# Tuning a minibinder against a Xenorhabdus RHS family protein

The target was an RHS family protein from Xenorhabdus, possibly a single domain of it. Its binding site combined aromatic-rich loops with helical segments and several lysines and arginines.

Target sequence: MGQYADEETGLYYNRFRYYDHETGQYLTPDPLNLSGGFNPYGYVHNPVRFVDPLGLSSDKTTFYHAGGFDEDTKIDLSRGKGRKDFDPRGKKGFYVTASKEQALKWSKKRDLPTLATFEMPNSELAKLNIKVFDMNSPTDRKEWERYVTEGRKGKLVHNYDGVSGPMLMNPFEFKHGSPPDIQGHQLALYTQKAANLFDQHKISVQRVANGKIVDDCP

The starting minibinder, 70 residues long: QSIREMIKKLFRKFMDFVYLNEDDYEDALKDKEILRDLFIEFADLVTKEFSEDELIKFFDEFYEKYFFNQ

Folding the sequences together gives this model.
């Protein structure tokens, strides 16, 4: 009985590590506080820009992945869990986010020791067939709702290289008729073409502990 | 402002938390008594406004509503 109580105590400790009872907020990897904007793709495809010689390279989008990923490790699509928000039936995604803060919260939640950073030129992203949800579009919002519903049920069908959009944060409430709680950003990669392209643009892998980048210098 | 409505909101927040972390709570999702004990603990962490008897009563009502009347 004491061993079961100790196991149950350990289970109770893990049950709520994602919920901050002092603020009433989930300690989920929710980058709703992406203060710099929510739709990083809304203005980057086919942009017409006046040339700023020092800033032209700013036509890149930076993505982060929390994992055990080291500098020699390539993206391995077989390591996904499947049945996530955008996952098509029978496939597993490699999930990245444009929010560094979201990735670090994810690292803390999953006890993942590394943060990989990918600096993707927008011209390279344009080579991929990526479904991008524009949540200002009623049509896109309805399709996003279908994707997260069918993805979580393992019934979604699509052939995109990747899917970009926000996360569903209230799956129980939404299933039972509440409006969706839509937060953060995720890009899921599903094809070897997409994985190879991201691997070519990985600029760093940093060590992370307790949701923070480890400073090796005094 | 009813106690029932306040506990209903708490139950729905709890269930969203569980489904967002489904891999961690598979056993609770298969066993009403485990899930109820988790809800009571969650409620005590979030607020201390409700008795255990109130939490059990309304958990049982809401669980039946969402899991047996489908």
């Amino acid at each position: 009985m004491g061993q079961y109580a100790d196991e149950e105590t350990g289970l109770y400790y893990n049950r709520f590590r994602y919920y901050d009872h002092e603020t009433g907020q989930y300690l989920t990897p929710d980058p709703l506080n992406l203060s710099g904007g929510f739709n990083p793709y809304g203005y980057v495809h086919n942009p017409v820009r006046f040339v700023d010689p020092l800033g032209l390279s700013s036509d890149k989008t930076t993505f982060y992945h929390a994992g055990g990923f080291d500098e020699d490790t390539k993206i391995d699509l077989s390591r996904g869990k499947g049945r996530k928000d955008f996952d098509p039936r029978g496939k597993k995604g490699f999930y990245v986010t444009a929010s560094k803060e979201q990735a670090l919260k994810w690292s803390k939640k999953r006890d993942l020791p590394t943060l990989a950073t990918f600096e993707m030129p927008n011209s390279e992203l344009a080579k991929l067939n990526i479904k991008v949800f524009d949540m200002n579009s009623p049509t896109d919002r309805k399709e996003w709702e279908r994707y997260v519903t069918e993805g979580r049920k393992g019934k979604l069908v699509h052939n995109y290289d990747g899917v970009s959009g926000p996360m569903l944060m209230n799956p129980f409430e939404f299933k039972h008729g509440s409006p969706p709680d839509i937060q953060g950003h995720q890009l899921a990669l599903y094809t070897q073409k997409a994985a190879n392209l991201f691997d070519q643009h990985k600029i760093s892998v940093q060590r992370v502990a307790n949701g923070k980048i480890v400073d090796d210098c005094p | 402002q009813s106690i029932r409505e306040m506990i209903k909101k708490l139950f729905r927040k709890f269930m969203d938390f569980v489904y967002l972390n489904e891999d961690d709570y598979e056993d609770a999702l298969k066993d009403k008594e485990i899930l109820r004990d988790l809800f009571i603990e969650f409620a005590d962490l979030v607020t201390k406004e409700f008795s255990e008897d109130e939490l059990i009563k309304f958990f049982d009502e809401f669980y039946e509503k969402y899991f047996f009347n489908q």

Nothing here was measured; every structure and outcome is a prediction. Each candidate was built on the best design so far, called the template.

## Helix 1 and its neighbours

The first candidate was F11R+F14M+D16I. Binder Phe11 rested on target Phe172, and binder Phe14 grazed target Phe16. Binder Asp16 hydrogen-bonded to the backbone of target Phe172 and Glu173. The variant's predicted grip was far looser than before, and no reliable pose emerged. Lost aromatic packing and lost hydrogen bonds were both plausible causes.

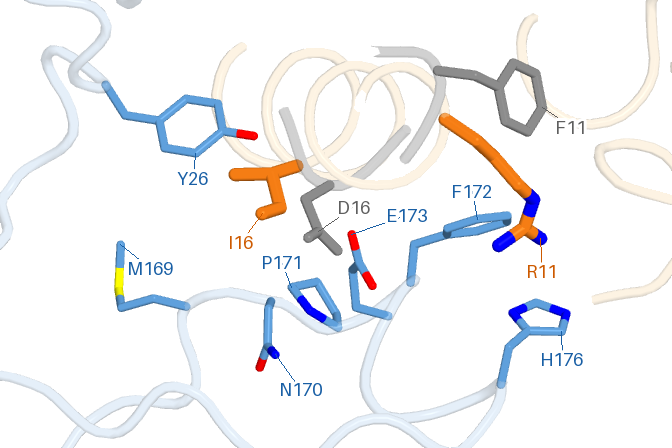
D16I and F11R overlaid on the template pose near target Phe172 and Glu173, with old side chains gray, new ones orange and target residues blue. Throughout, dashed lines are the polar contacts of just the one model drawn; the discussion ignores those that don't recur across predictions.

D16L+Y19R replaced the same aspartate along with binder Tyr19, which lay against target Pro171 and Phe172. Predicted binding was greatly diminished, and the binder could not be placed with confidence. Leucine's side chain cannot accept hydrogen bonds, and arginine may have suited that nonpolar patch poorly.

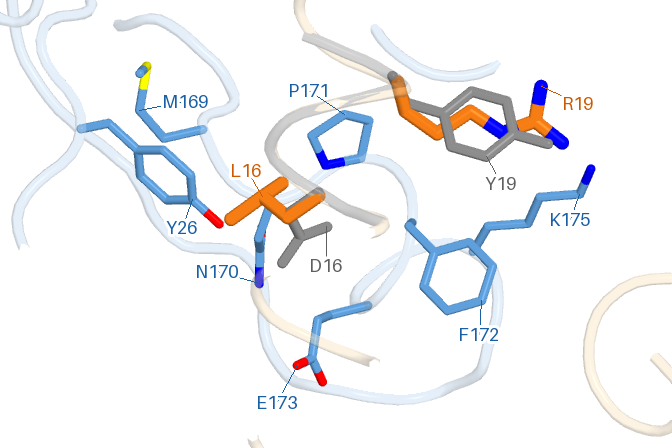
D16L and Y19R overlaid on the template pose near target Pro171, Phe172 and Glu173.

R12P+D16E+Y25R changed binder Asp16, Arg12 and Tyr25. The arginine formed a salt bridge with target Glu173 and a hydrogen bond to target Ser178, while the tyrosine bonded to the backbone of target Arg15. Computed binding was much weaker, with no dependable pose. Proline probably disturbed helix 1, though either other substitution could have contributed.

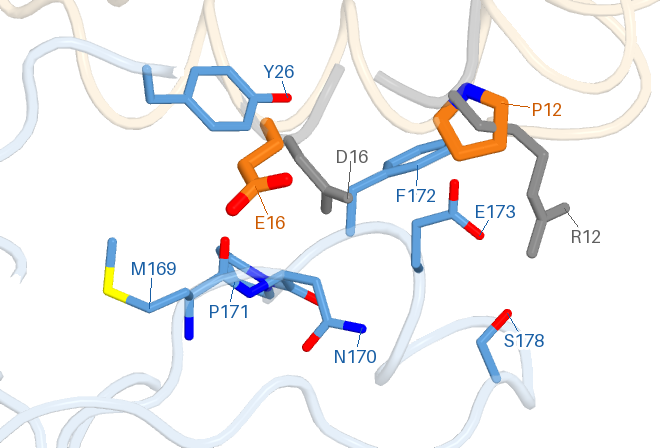
D16E and R12P overlaid on the template pose near target Phe172, Glu173 and Ser178.

R12F alone removed that arginine's links to target Glu173 and Ser178. In this variant, the modelled interaction was greatly strengthened, and it became the template. Binder Phe12 settled against target Phe172, Glu173 and His176, and binder Glu22 gained a salt bridge to target Lys84. Aromatic packing was apparently worth more here than the arginine's polar contacts.

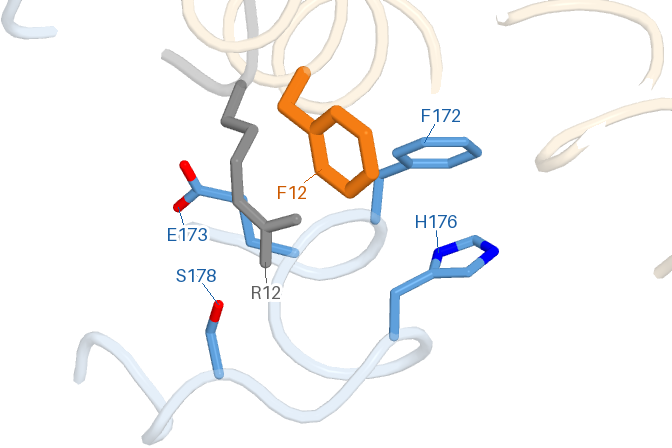
R12F beside target Phe172, Glu173, His176 and Ser178.

## Across the binder's helical face

F17V+D23N+F42I altered all three helices. Binder Phe17 touched target Phe16, Tyr18 and Tyr26; binder Asp23 skimmed the loop around target Lys81; and binder Phe42 met target Phe16 and Tyr19. Next to the template, the variant was predicted to bind worse. The pose shifted, leaving the valine on target Phe16 and Tyr19, the asparagine on target Lys81 and the isoleucine on target Phe16 alone. Binder Tyr25 and Leu38 lost contacts with target Arg15, so the overall rearrangement may have been the cost.

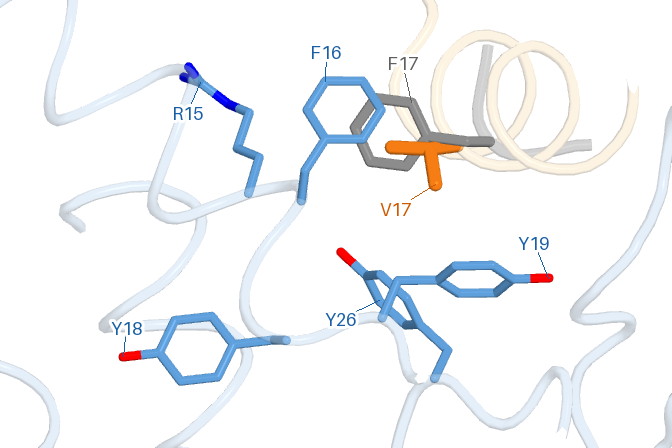
F17V among target Phe16, Tyr18, Tyr19 and Tyr26.

D16N+L38A+L45F replaced the backbone-binding aspartate and two binder leucines: Leu38, on target Arg15 and Phe16, and Leu45, on target Tyr12 and Phe16. Predicted binding went down sharply, leaving no trustworthy pose. Asparagine accepts hydrogen bonds less strongly than aspartate, and resizing both leucines may also have spoiled the fit of helix 3.

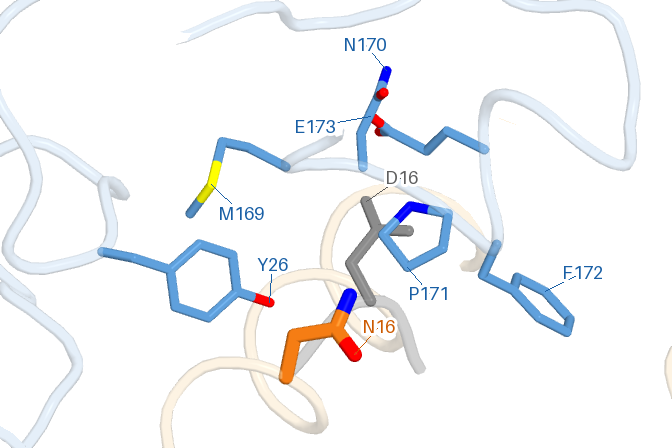
D16N overlaid on the template pose near target Asn170, Phe172 and Glu173.

F14E+D16V+E22D again changed binder Asp16, plus the phenylalanine touching target Phe16 and the glutamate paired with target Lys84. The computed grip was far looser, and the binder's placement was uncertain. Charge beside an aromatic patch and the loss of the aspartate's hydrogen bonds were likely liabilities.

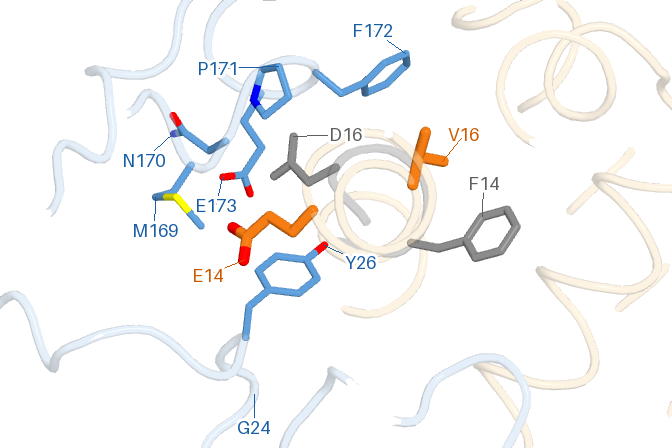
D16V and F14E overlaid on the template pose near target Tyr26, Asn170 and Phe172.

## The end of helix 1 and the C-terminal tail

In Y19L+F68L, the binder's outgoing Tyr19 covered target Pro171 and Phe172, whereas its Phe68 had no lasting target contact. Predicted binding was enhanced, and both substitutions entered the template. Binder Leu19 kept the packing and a backbone hydrogen bond to target Arg152, while binder Asn21 regained a hydrogen bond to target Lys109. A compact nonpolar side chain seemed sufficient, but the contacts did not reveal which substitution helped.

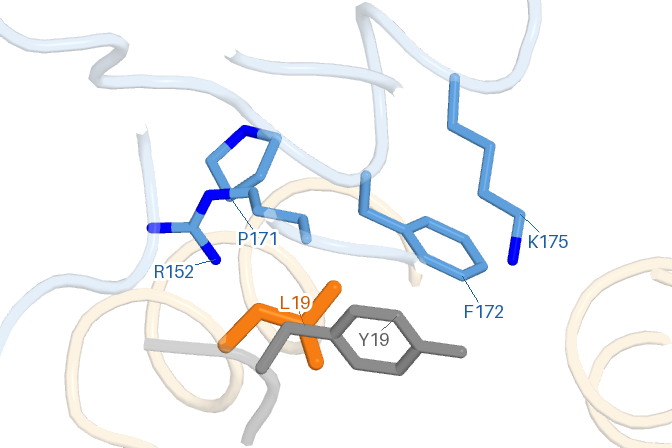
Y19L beside target Arg152, Pro171 and Phe172.

F67D replaced a tail phenylalanine that only brushed target Phe172. Computed binding was essentially unaltered, so the template stayed. Binder Asp67 made a salt bridge and a backbone hydrogen bond to target Lys175, but the pose moved and polar links to target Gly82, Lys84 and Lys109 disappeared. The gains and losses may have cancelled.

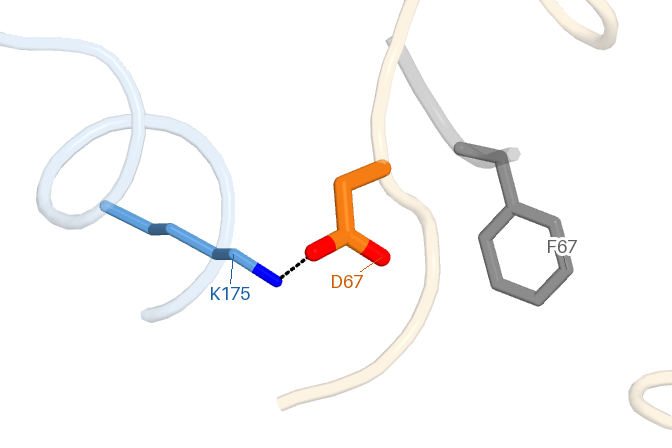
F67D beside target Lys175, with the old binder overlaid on the new pose.

## Around target Pro171 and Phe172

D16T changed only binder Asp16, which nestled against target Asn170 through Glu173 and bonded to the backbone there. The modelled interaction was greatly weakened. Threonine kept the bond to target Phe172's backbone but traded the one to Glu173's backbone for a side-chain bond. Aspartate probably capped the start of this target helix, where free backbone NH groups favor a precisely placed negative charge. That would explain its value despite the like charge of target Glu173 nearby.

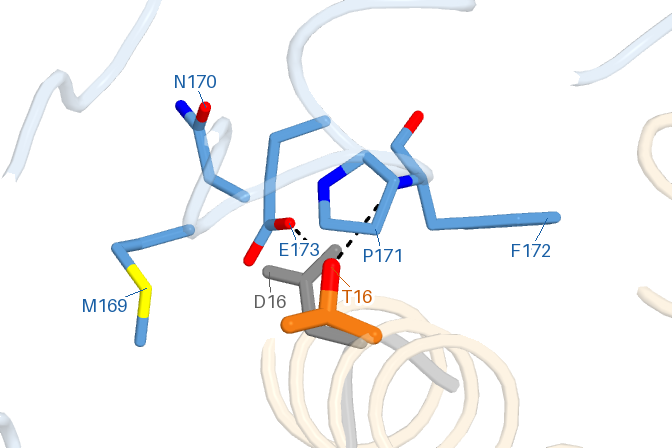
D16T beside target Asn170, Pro171, Phe172 and Glu173.

D16N+L19Y+D24E changed that aspartate, restored tyrosine over target Pro171 and Phe172, and lengthened binder Asp24, then paired with target Arg110. Against the template, this candidate was expected to bind far worse, and it gave no credible pose. A weaker helix cap and the partial reversal of an earlier gain could both have mattered.

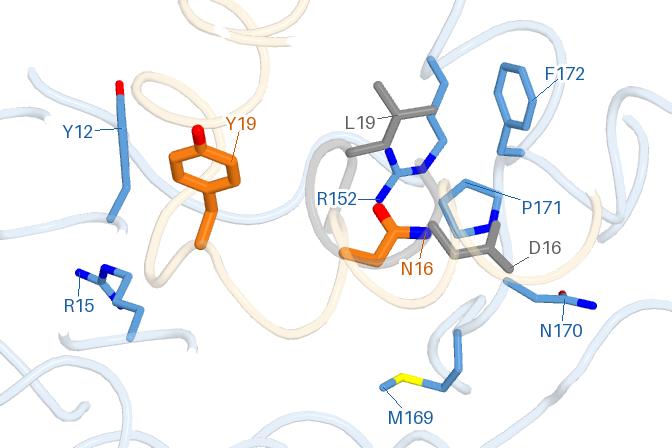
D16N and L19Y overlaid on the template pose near target Arg152, Pro171 and Phe172.

M15E+L20Q replaced binder Met15, which touched target Phe172, and binder Leu20, which touched target Met169 and Pro171. Predicted binding fell steeply, with no well-defined pose to inspect. Polar side chains presumably paid to shed water without finding good partners on this nonpolar surface.

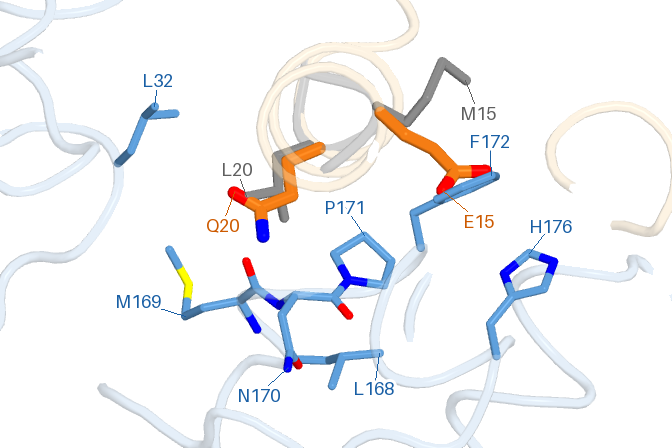
L20Q and M15E overlaid on the template pose near target Met169, Pro171 and Phe172.

L20K+F67Y changed the same leucine and the tail residue grazing target Phe172. The modelled grip was much looser than before. Binder Tyr67 still made little contact. In a shifted pose, binder Lys20 reached the backbone of target Leu168 but sat near target Arg152, and binder Leu19 came off target Pro171. Charge repulsion and disturbed packing offered a likely explanation, although the lysine was not tested alone.

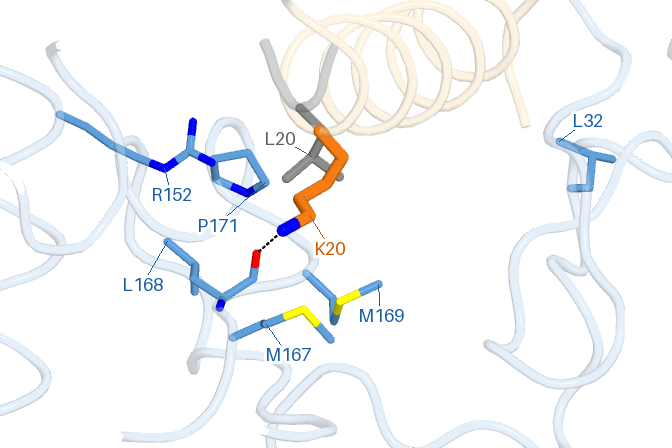
L20K beside target Arg152, Leu168, Met169 and Pro171.

F12K+Y25F replaced binder Phe12, on target Phe172, Glu173 and His176, and binder Tyr25, by then only lightly touching target Arg15 and Phe16. Predicted binding was diminished. Binder Phe25 found target Tyr12 and Phe16, but binder Lys12 missed target His176, and binder Tyr66 lost its backbone hydrogen bond to that histidine. This fitted a preference for an aromatic ring at binder position 12, without isolating it.

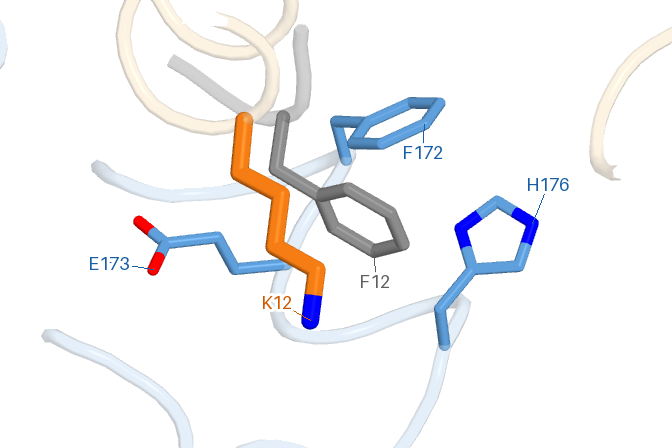
F12K beside target Phe172, Glu173 and His176.

## The target's basic residues and aromatic loop

D24I+F67D+Q70D replaced binder Asp24, salt-bridged to target Arg110; binder Phe67, at the edge of target Phe172; and binder Gln70, hydrogen-bonded to target Lys175. Computed binding was tighter, and all three joined the template. Binder Ile24 lay against target Tyr18 and Arg110, while binder Asp23 took over the salt bridge. In the tail, Asp67 paired with target Lys175, and Asp70 with target Lys84 and Arg152. Added packing and complementary charge plausibly both helped. Since F67D alone had been neutral, the gain seemed to need at least one of its companions.

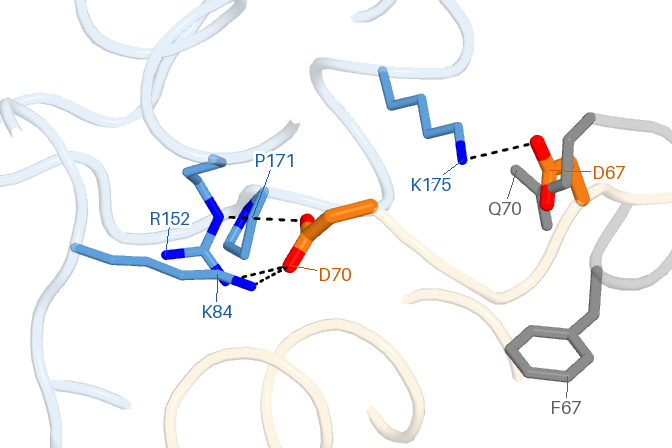
Q70D and F67D near target Lys84, Arg152 and Lys175, with the old binder overlaid on the new pose.

F17V, now by itself, removed a ring that contacted target Phe16, Tyr18 and Tyr19. The predicted interaction was roughly preserved, and the template kept phenylalanine. Valine touched target Tyr19 and Tyr26, so a smaller nonpolar residue apparently sufficed. The earlier loss with F17V+D23N+F42I may therefore have come from the other substitutions or the different template.

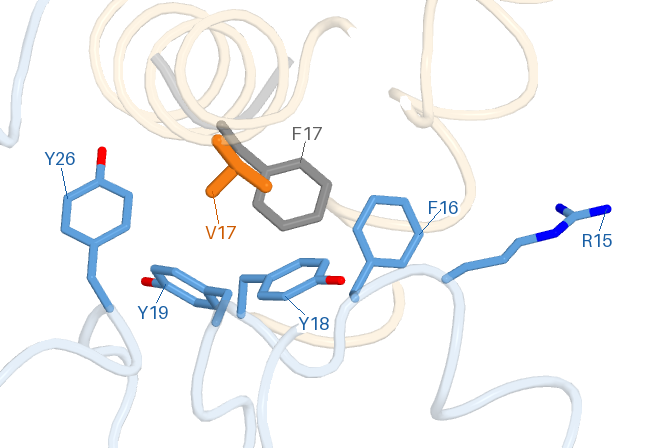
F17V among target Phe16, Tyr18, Tyr19 and Tyr26.

In K9M+L10Y+E41V, binder Lys9 and Leu10 had no persistent target contacts, while binder Glu41 formed a salt bridge with target Arg15 and leaned on target Phe16. Compared with the template, the variant was predicted to bind far worse. None of the new residues engaged the target steadily, the pose shifted, and binder Phe11 left target Phe172. The missing salt bridge was one suspect, but the bulky tyrosine could also have upset the binder's own packing.

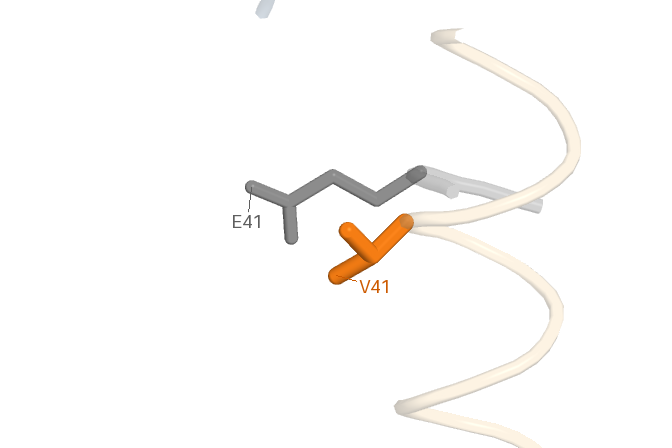
E41V, with the old binder overlaid on the new pose and no target residue close enough to draw.

## What this target wants from a binder

The best design overall carried R12F+Y19L+D24I+F67D+F68L+Q70D and was predicted to bind far better than the start, with a confidently modelled interface.

Its sequence: QSIREMIKKLFFKFMDFVLLNEDIYEDALKDKEILRDLFIEFADLVTKEFSEDELIKFFDEFYEKYDLND

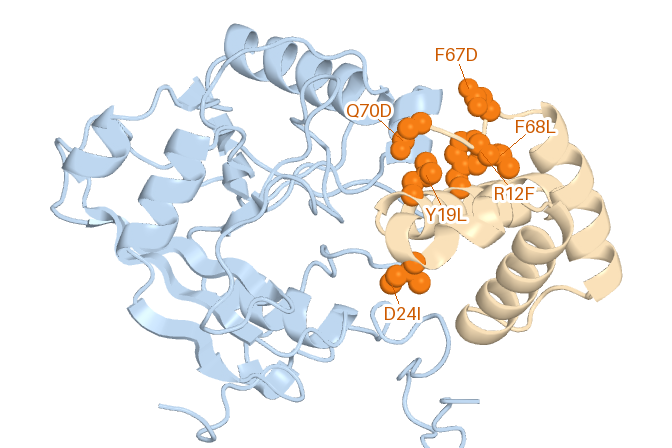
The whole final complex, with the target pale blue, the binder pale orange and side chains differing from the start as orange spheres.

The predictions favored aspartate at binder position 16, bonded to the backbone of target Phe172 and Glu173. Every candidate replacing it fared far worse, though only threonine was tried alone. Around it, they favored nonpolar cover for target Met169, Pro171 and Phe172, supplied by binder Phe11, Phe12, Met15, Leu19 and Leu20. The ring at position 12, which also reached target His176, gave the clearest single gain.

On the target's aromatic loop, the preferred design used binder Phe17, Ile24, Leu38, Phe42, Leu45 and Val46, with valine tolerated at position 17. Acidic binder residues met the target's positive charges: Glu22 with Lys84, Asp23 with Arg110, Glu41 with Arg15, Asp67 with Lys175, and Asp70 with Lys84 and Arg152.

On the less direct evidence of combined substitutions, the predictions argued against proline in helix 1, polar or charged residues in its nonpolar contact face, lysine near target Arg152, and removing binder Glu41. They also favored judging a salt bridge by its effect on the whole interface, since gaining one did not always help and losing one did not always hurt.